The target was a bacterial NERD domain-containing protein.

Target sequence: MESISGENGNLRGYIFELFVSSQICNFYGYGNVRINKEYKINGKHAEADVVLETNDDIYIVECKNVKTLPSMEVSLWMKTRVPIINSYYKSNNPDNKNIHHRLWVTGNIYPKDINRLDKFKCNNKKIDVDYLFGQSLDDFFYQKKQVFNLYRKVISPDYKKGQIPDFDL

Starting minibinder sequence: MSLSEKALRRKLQKKVNAPVIRKLKRIKSKIENAIQDFKDQLQFLLDNGLEENDKGYTPEEFRSWIAYLEQKAAGLQDIIDALKAE

In silico complex, binder last:
Amino acid sequence: MESISGENGNLRGYIFELFVSSQICNFYGYGNVRINKEYKINGKHAEADVVLETNDDIYIVECKNVKTLPSMEVSLWMKTRVPIINSYYKSNNPDNKNIHHRLWVTGNIYPKDINRLDKFKCNNKKIDVDYLFGQSLDDFFYQKKQVFNLYRKVISPDYKKGQIPDFDL
Amino acid sequence: MSLSEKALRRKLQKKVNAPVIRKLKRIKSKIENAIQDFKDQLQFLLDNGLEENDKGYTPEEFRSWIAYLEQKAAGLQDIIDALKAE
């Protein structure tokens, strides 16, 4: 008997990205919204889950719908994705828009990783990075709490891991 | 906020929501296809008095999975309706 908990987790993660893409203009102003934008610079590749480009600002949002964010994902975002995307915009920002990197996690971040993120932000003040998780993310979504709660019914795990069989999505 | 500003923001939000709604509808449709497949497998077991299929899945498991997927499809429709109302 095969477990498909990973497939269901991928779907719920994608639905959270759809929530962010639908609501992000309400938090930062109207602009062009892209889902799963690819960045290529100097032979390096990175993907961003949701990107909002307004007249003056570009918000690059990493969206994680997990109970607890693995430390490897924090390292990937902080040490790989942010630097690659930031390098891309150094060469590809003719309007000199402000670049904002955001990590949004519905669940928890380990205390040791919070310390790493805070140190990264403090040590790299020329790069606007920030993160929200758990209750802080819920509070940020407060004005859209009713919409977010509808998504929660779909993106929250309701079953024991690995119980439902694979189906074609 | 003025009425003209509300109208502009609603128009712009509809543009943002349109591709999201299409993607949610596609996901909902795929879930509905899985529901129908599980219903067909359940009915086959019931029609033939079988306790499980060739993979060991029981009628009780199919009923539980159908209920779960129906709840998710309804939840997706609620999201779609809310986005259309924005």
């Amino acid at each position: 008997m095969e477990s498909i908990s990973g497939e269901n987790g991928n779907l719920r993660g994608y639905i959270f990205e759809l929530f962010v893409s639908s609501q992000i203009c309400n938090f930062y102003g109207y602009g062009n919204v892209r889902i799963n934008k690819e960045y290529k610079i100097n032979g390096k590749h990175a993907e961003a889950d949701v990107v909002l480009e307004t007249n003056d600002d570009i918000y690059i949002v990493e969206c994680k719908n997990v109970k607890t964010l693995p430390s490897m994902e924090v390292s990937l975002w902080m040490k790989t994705r942010v630097p690659i995307i930031n390098s891309y915009y150094k060469s590809n920002n003719p309007d000199n828009k402000n670049i904002h990197h955001r990590l949004w996690v519905t669940g928890n971040i380990y205390p040791k990783d919070i310390n790493r993120l805070d140190k990264f932000k403090c040590n790299n003040k020329k790069i606007d990075v920030d993160y929200l998780f758990g209750q802080s993310l819920d509070d940020f979504f407060y004005q859209k709490k009713q919409v977010f709660n509808l998504y929660r019914k779909v993106i929250s795990p309701d079953y024991k891991k690995g119980q439902i069989p694979d189906f074609d999505l | 906020m003025s009425l003209s500003e509300k109208a502009l923001r609603r128009k712009l939000q509809k543009k943002v929501n349109a591709p999201v709604i299409r993607k949610l509808k596609r996901i909902k449709s795929k879930i509905e296809n899985a529901i129908q497949d599980f219903k067909d497998q359940l009915q086959f077991l019931l029609d033939n008095g079988l306790e499980e299929n060739d993979k060991g899945y029981t009628p009780e498991e199919f009923r539980s999975w159908i209920a779960y997927l129906e709840q998710k499809a309804a939840g997706l429709q609620d999201i779609i309706d809310a986005l259309k109302a924005e």

All structures and outcomes here were computed predictions, not laboratory measurements.

Modeling suggested that, upon L24Q+F38L, the binder lost much of its affinity for the target. In the starting design, both positions lay on the first helix, with L24 against target L18 and F38 against target I164 and P165. The variant could not be placed reliably, so its contacts were unknown. A polar glutamine may have suited the nonpolar L18 poorly, but the two changes could not be separated. The starting sequence remained the working design.

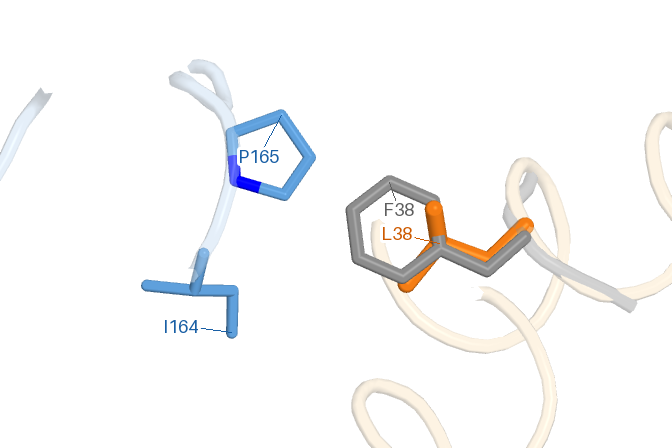
F38L laid onto the starting pose near target I164 and P165, with the old side chain gray, the new one orange and target residues blue. Dashes in these pictures mark polar contacts in a single prediction; the text goes by what most predictions agree on, which may be fewer bonds.

Carrying W65D+I79V, the binder formed a weaker predicted interaction than the working design. On the second helix, W65 had covered target Q163, I164 and P165, and aspartate traded that packing for a salt bridge to target K160. Farther along, I79 had nestled against target L150, Y151 and V154, whereas the shorter valine only grazed that helix. Lost nonpolar contact was a plausible cause.

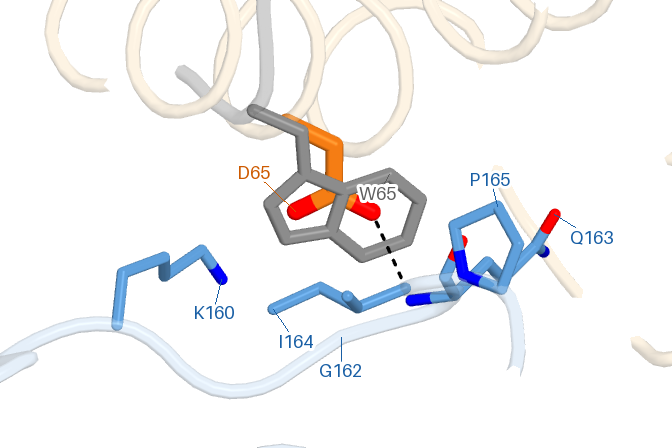
W65D beside target K160, Q163, I164 and P165.

The L12F+I79F variant's predicted affinity sank below that of the working design. On the first helix, F12 kept leucine's contact with target Y30 and added G31. Binder F79 reached target F19 but gave up Y151, and elsewhere binder K72 lost its hydrogen bond to the target K153 backbone. Both changes preserved hydrophobicity, so the difficulty may have been shape.

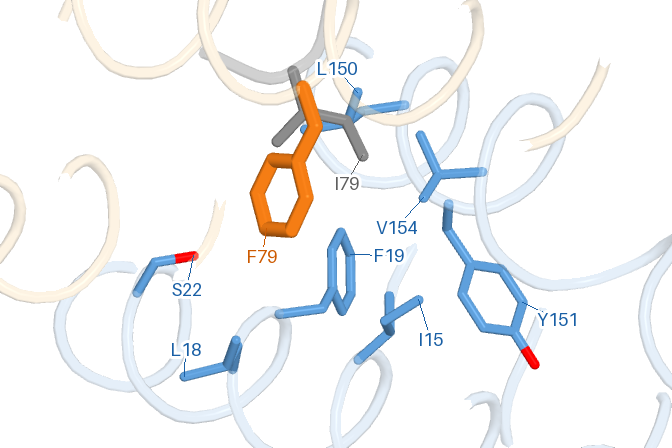
I79F among target F19, L150, Y151 and V154.

The I31D+I79Y variant was predicted to be a far weaker binder than the working design. Binder I31, on the first helix, had only brushed target F167, while I79 had occupied a largely nonpolar patch. No dependable pose emerged. Burying a carboxylate or a hydroxyl without a partner costs energy, which could have counted against either change.

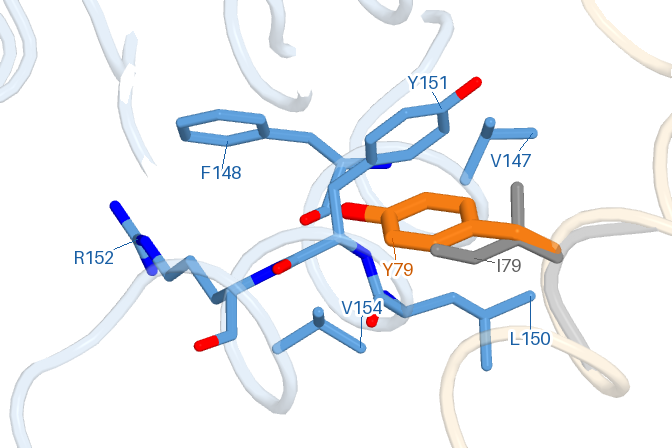
I79Y laid onto the working design's pose near target L150, Y151 and V154.

Modeling suggested that L12I+I79R also cost the binder much of its affinity. Again the complex was too uncertain to show what replaced the old contacts with target Y30, L150, Y151 and V154. Isoleucine closely resembles leucine, so the long, charged arginine facing a nonpolar patch was the likelier cause.

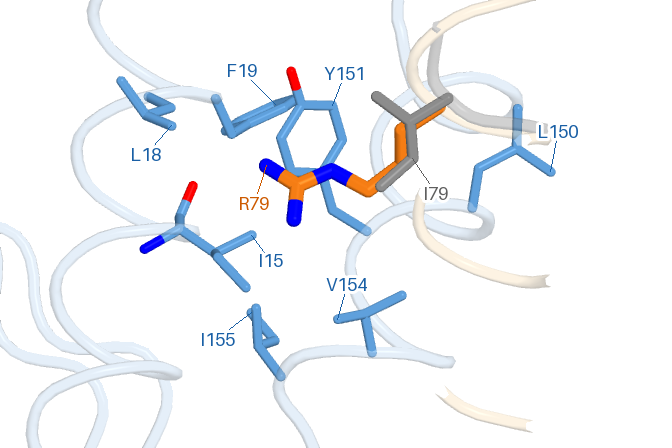
I79R laid onto the working design's pose near target L18, F19, L150, Y151 and V154.

With K72I+I79G, the binder's modeled interaction was far weaker than the working design's. On the second helix, K72 had hydrogen-bonded to the backbone of target K153 and V154, whereas isoleucine, unable to do so, leaned on target Y159. Glycine left position 79 without a side chain and scarcely in reach of target L150. A new salt bridge from binder D78 to target K153 apparently did not compensate.

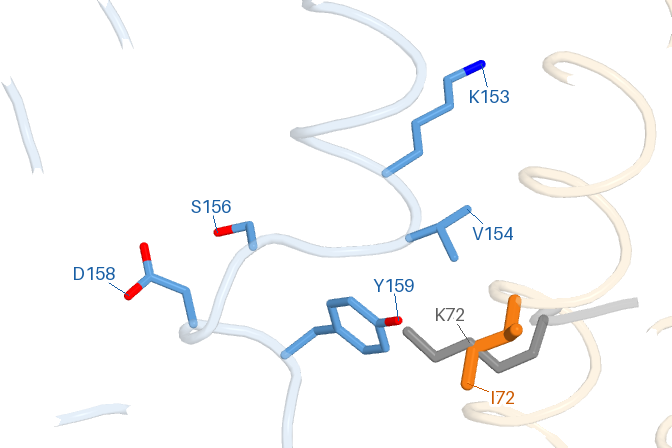
K72I near target K153, V154 and Y159.

The Q13H+Y68I variant's computed affinity fell below that of the working design. Binder Q13 had hydrogen-bonded to the target S22 backbone, but histidine found no lasting partner. On the second helix, I68 kept tyrosine's contact with target I164 and lost D158, while nearby binder K72 lost part of its hold on target K153 and V154. Any of these losses could have contributed.

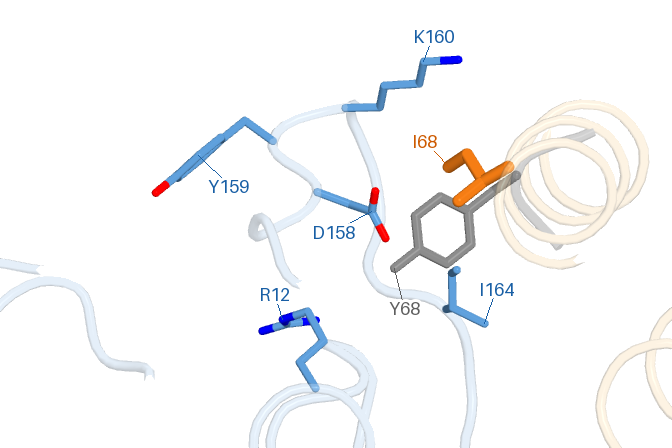
Y68I beside target D158, Y159 and I164.

The I31M+K72F variant was predicted to be a stronger binder than the working design. Phenylalanine gave up lysine's backbone hydrogen bonds but kept target V154 and reached across to target L11, R12 and I15. Binder Y68 also gained a hydrogen bond to target R12, while M31 merely skimmed target L11. A ring bridging two target helices offered a reasonable explanation, although its effect was not isolated. Both changes entered the working design.

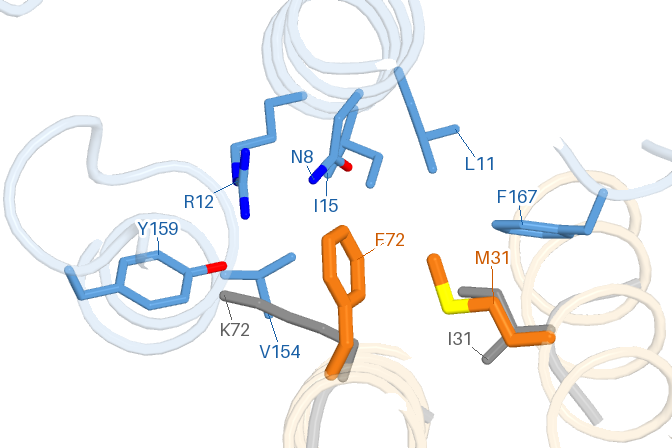
I31M+K72F among target L11, R12, I15, V154 and F167.

Modeling suggested that, upon A34G+F38W, the binder retained about the same affinity. On the first helix, glycine lost alanine's contact with target F167, and tryptophan settled against that residue instead of target I164 and P165. The larger ring may have made up for the missing methyl group. Neither change was carried forward.

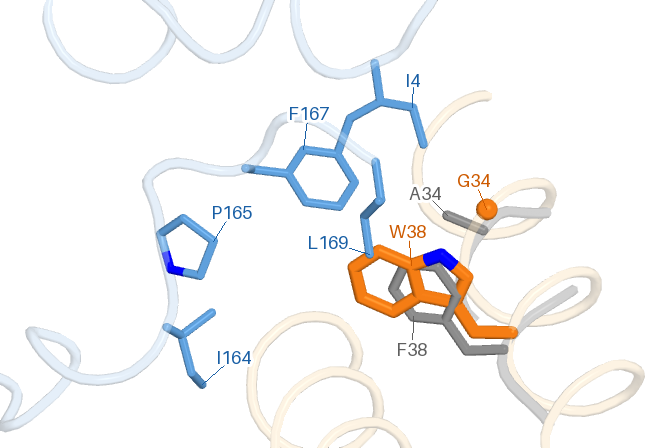
A34G+F38W near target I164, P165 and F167.

Carrying V20Y+Y68M, the binder formed a much weaker predicted interaction than the working design. On the first helix, V20 had fitted against target L18 and S22. Tyrosine left L18 and hydrogen-bonded to the target S21 backbone, while binder L12, Q13 and V16 all lost contacts, as though the bulky ring had displaced that stretch of helix. Binder M68 kept target I164 but lost Y159 and the hydrogen bonds to target N8 and R12.

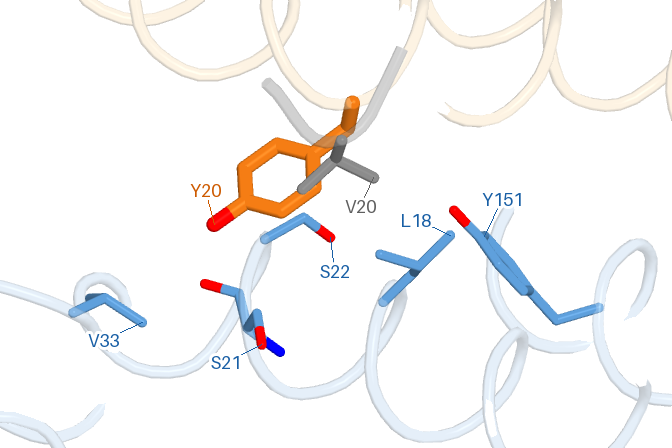
V20Y beside target L18, S21 and S22.

The F72Q+I79M variant's expected affinity dropped below that of the working design. Glutamine abandoned the ring's contacts with target L11, R12 and I15 and only grazed V154 and S156. Binder M79, like phenylalanine before it, exchanged target Y151 for F19. Either the lost bridge between helices or the altered fit at position 79 could have been responsible.

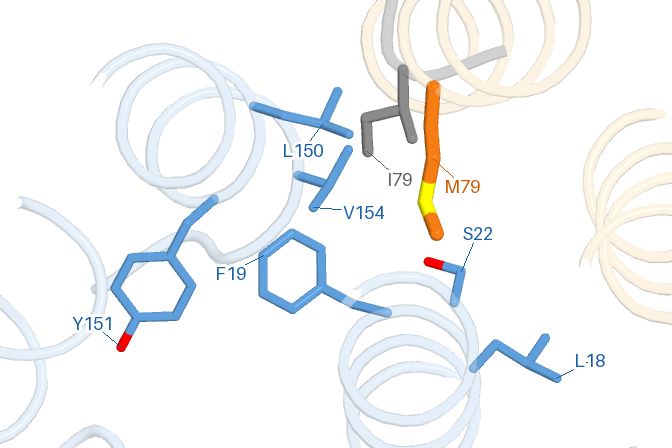
I79M among target F19, L150, Y151 and V154.

The F72W+I79S variant was modeled as a far weaker binder than the working design. It had no trustworthy pose from which to read contacts. Tryptophan may have been too large for the space between target L11, I15 and V154, while the small, polar serine seemed a poor substitute for isoleucine against target L150 and Y151.

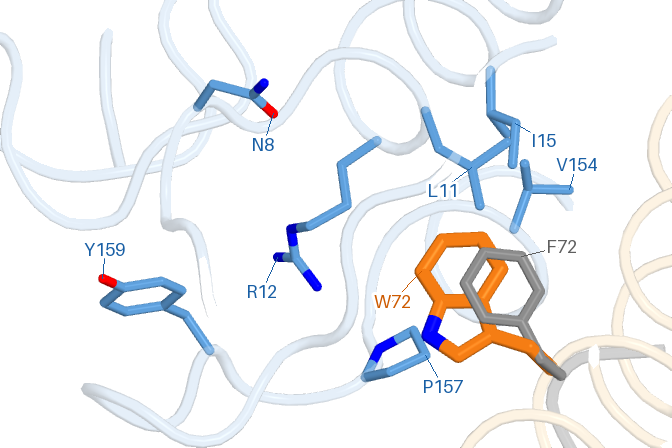
F72W near target L11, R12, I15 and V154.

Modeling suggested that V16A+W65P left the binder's affinity roughly unchanged. On the first helix, alanine kept target S22 but lost Y30, and on the second, proline only brushed the target loop where W65 had covered I164 and P165. New hydrogen bonds, from binder Q13 to target N26 and binder K15 to target Y30, may have offset these losses. The tryptophan thus looked dispensable here, though neither change was kept.

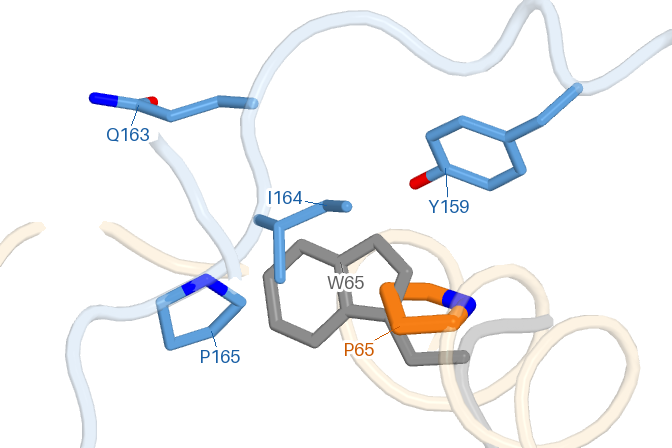
W65P beside target Q163, I164 and P165.

With R9M+Y68E, the binder's predicted interaction about matched that of the working design, which stayed as it was. Early in the first helix, R9 had hardly reached target N26, and methionine made no stable contact. Binder E68 held on to target I164 alone, much as M68 had. That tolerance pointed to V20Y as the likelier source of the large drop with V20Y+Y68M.

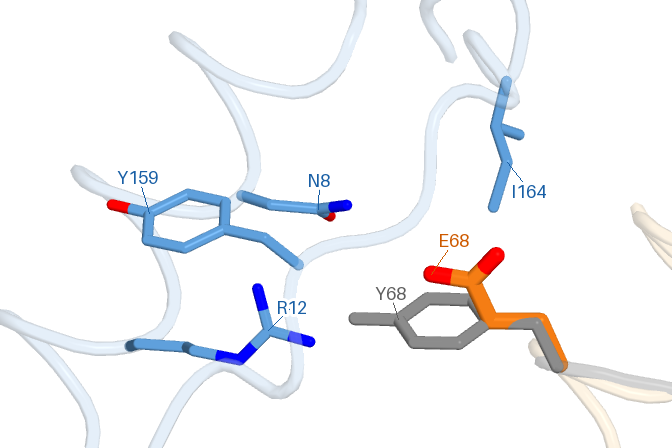
Y68E near target N8, R12, Y159 and I164.

The L12E+G75N variant's predicted affinity rose above that of the working design. On the second helix, G75 had scarcely met target V154, whereas asparagine rested against both K153 and V154. Binder E12 still lay against target Y30, and binder Y68 lost its hydrogen bond to target R12. Filling the space beside glycine was the most visible explanation, though glutamate could also have contributed. Both changes were carried forward.

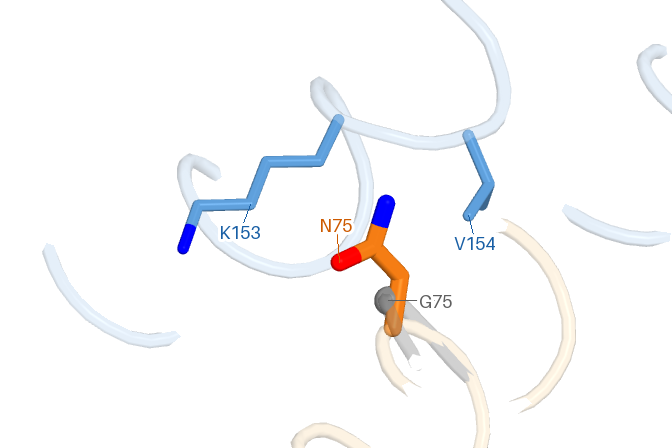
G75N beside target K153 and V154.

The V20P+A34R variant was predicted to bind more strongly than the working design. Compact, nonpolar proline preserved valine's contacts with target L18 and S22. Arginine replaced alanine's contact with target F167 with hydrogen bonds to the backbone of target P165 and D166, plausibly because a loop leaves carbonyls available to a long donor. Binder R26 also gained a salt bridge to target E7, and binder V16 reached target C25. The pair shared the credit and joined the working design.

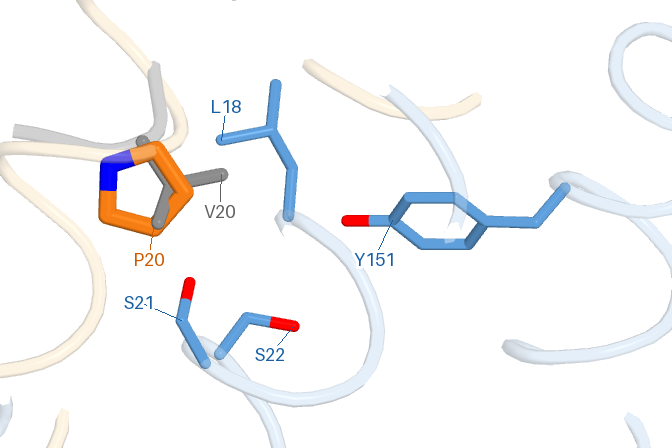
V20P near target L18, S21 and S22.

Modeling suggested that, upon V16T+N75D, the binder lost a great deal of affinity. Threonine kept target S22 but lost valine's contacts with C25 and Y30. Aspartate gained a salt bridge to target K153 and a hydrogen bond to Y159, yet both it and binder L76 lost target V154, and the binder R26 salt bridge disappeared. The new polar bonds may not have repaid the lost packing, but the contacts did not reveal which change mattered more.

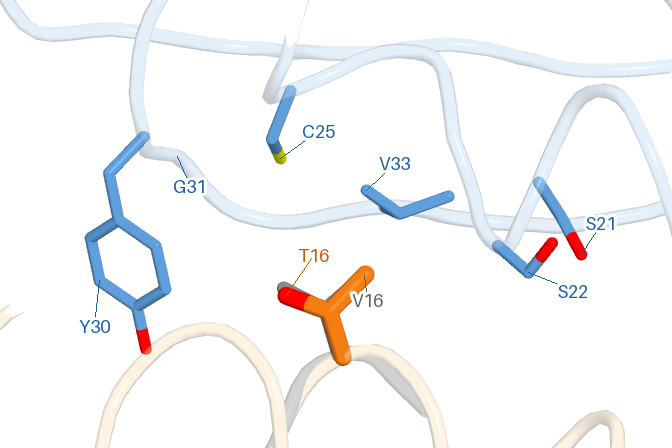
V16T among target S22, C25 and Y30.

Carrying K30R+F38L, the binder formed a modeled interaction about equal to the working design's, and neither change was kept. Position 30, on the first helix, stayed peripheral, shifting from faint contact with target E2, I4 and E7 to faint contact with D168. Leucine lost the contact between binder F38 and target I164, while binder K55 gained a salt bridge to target D166. This hinted that L24Q had driven the loss with L24Q+F38L, although the surrounding design had since changed.

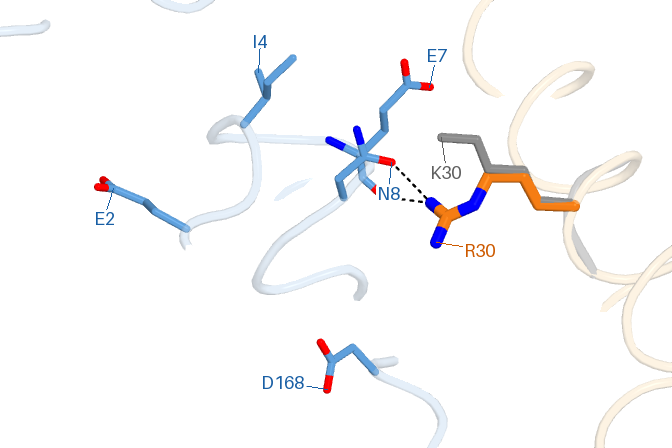
K30R near target E2, I4, E7 and D168.

The best design overall carried L12E+V20P+I31M+A34R+K72F+G75N. Its interface was modeled with confidence, and it was predicted to bind far better than the starting design.

Final sequence: MSLSEKALRRKEQKKVNAPPIRKLKRIKSKMENRIQDFKDQLQFLLDNGLEENDKGYTPEEFRSWIAYLEQFAANLQDIIDALKAE

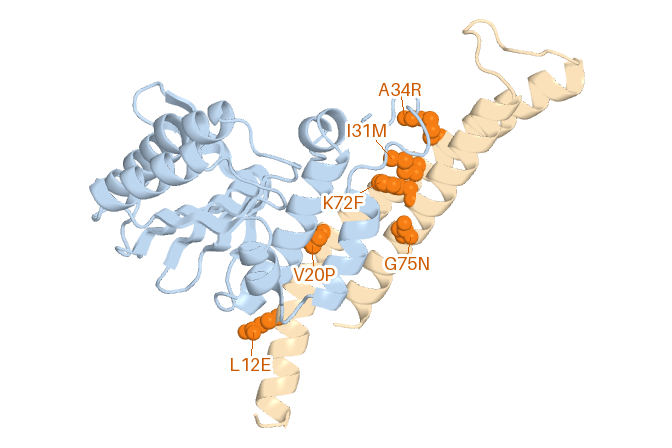
The final complex, with the target pale blue, the binder pale orange and the side chains that differ from the start as orange spheres.

The predictions favored a closely fitted nonpolar core against the target's helices. On the binder's second helix, that meant isoleucine at 79 against target L150 and Y151, phenylalanine at 72 spanning target L11, I15, V154 and F167, and asparagine at 75 with leucine at 76 against target V154. On the first helix, it meant a compact residue at 20 and leucine at 24 over target L18, flanked by V16 and the untested I27. Around that core, the favored design placed hydrogen-bond donors at binder positions 13 and 34 against the target backbone, with M31 on target F167. Binder positions 9, 30, 38, 65 and 68 tolerated at least some substitution.

Because the changes came in pairs, these single-position preferences remained inferences. The most consistent warning concerned binder I79: every variant that replaced it lost predicted affinity, with the largest losses in those carrying glycine or a polar or charged group there. The predictions also disfavored variants with a bulky ring at 20, glutamine at 24 or 72, or aspartate at 31 or 75. Added salt bridges did not reliably help, and the favored designs gained their polar contacts while keeping the nonpolar core in place.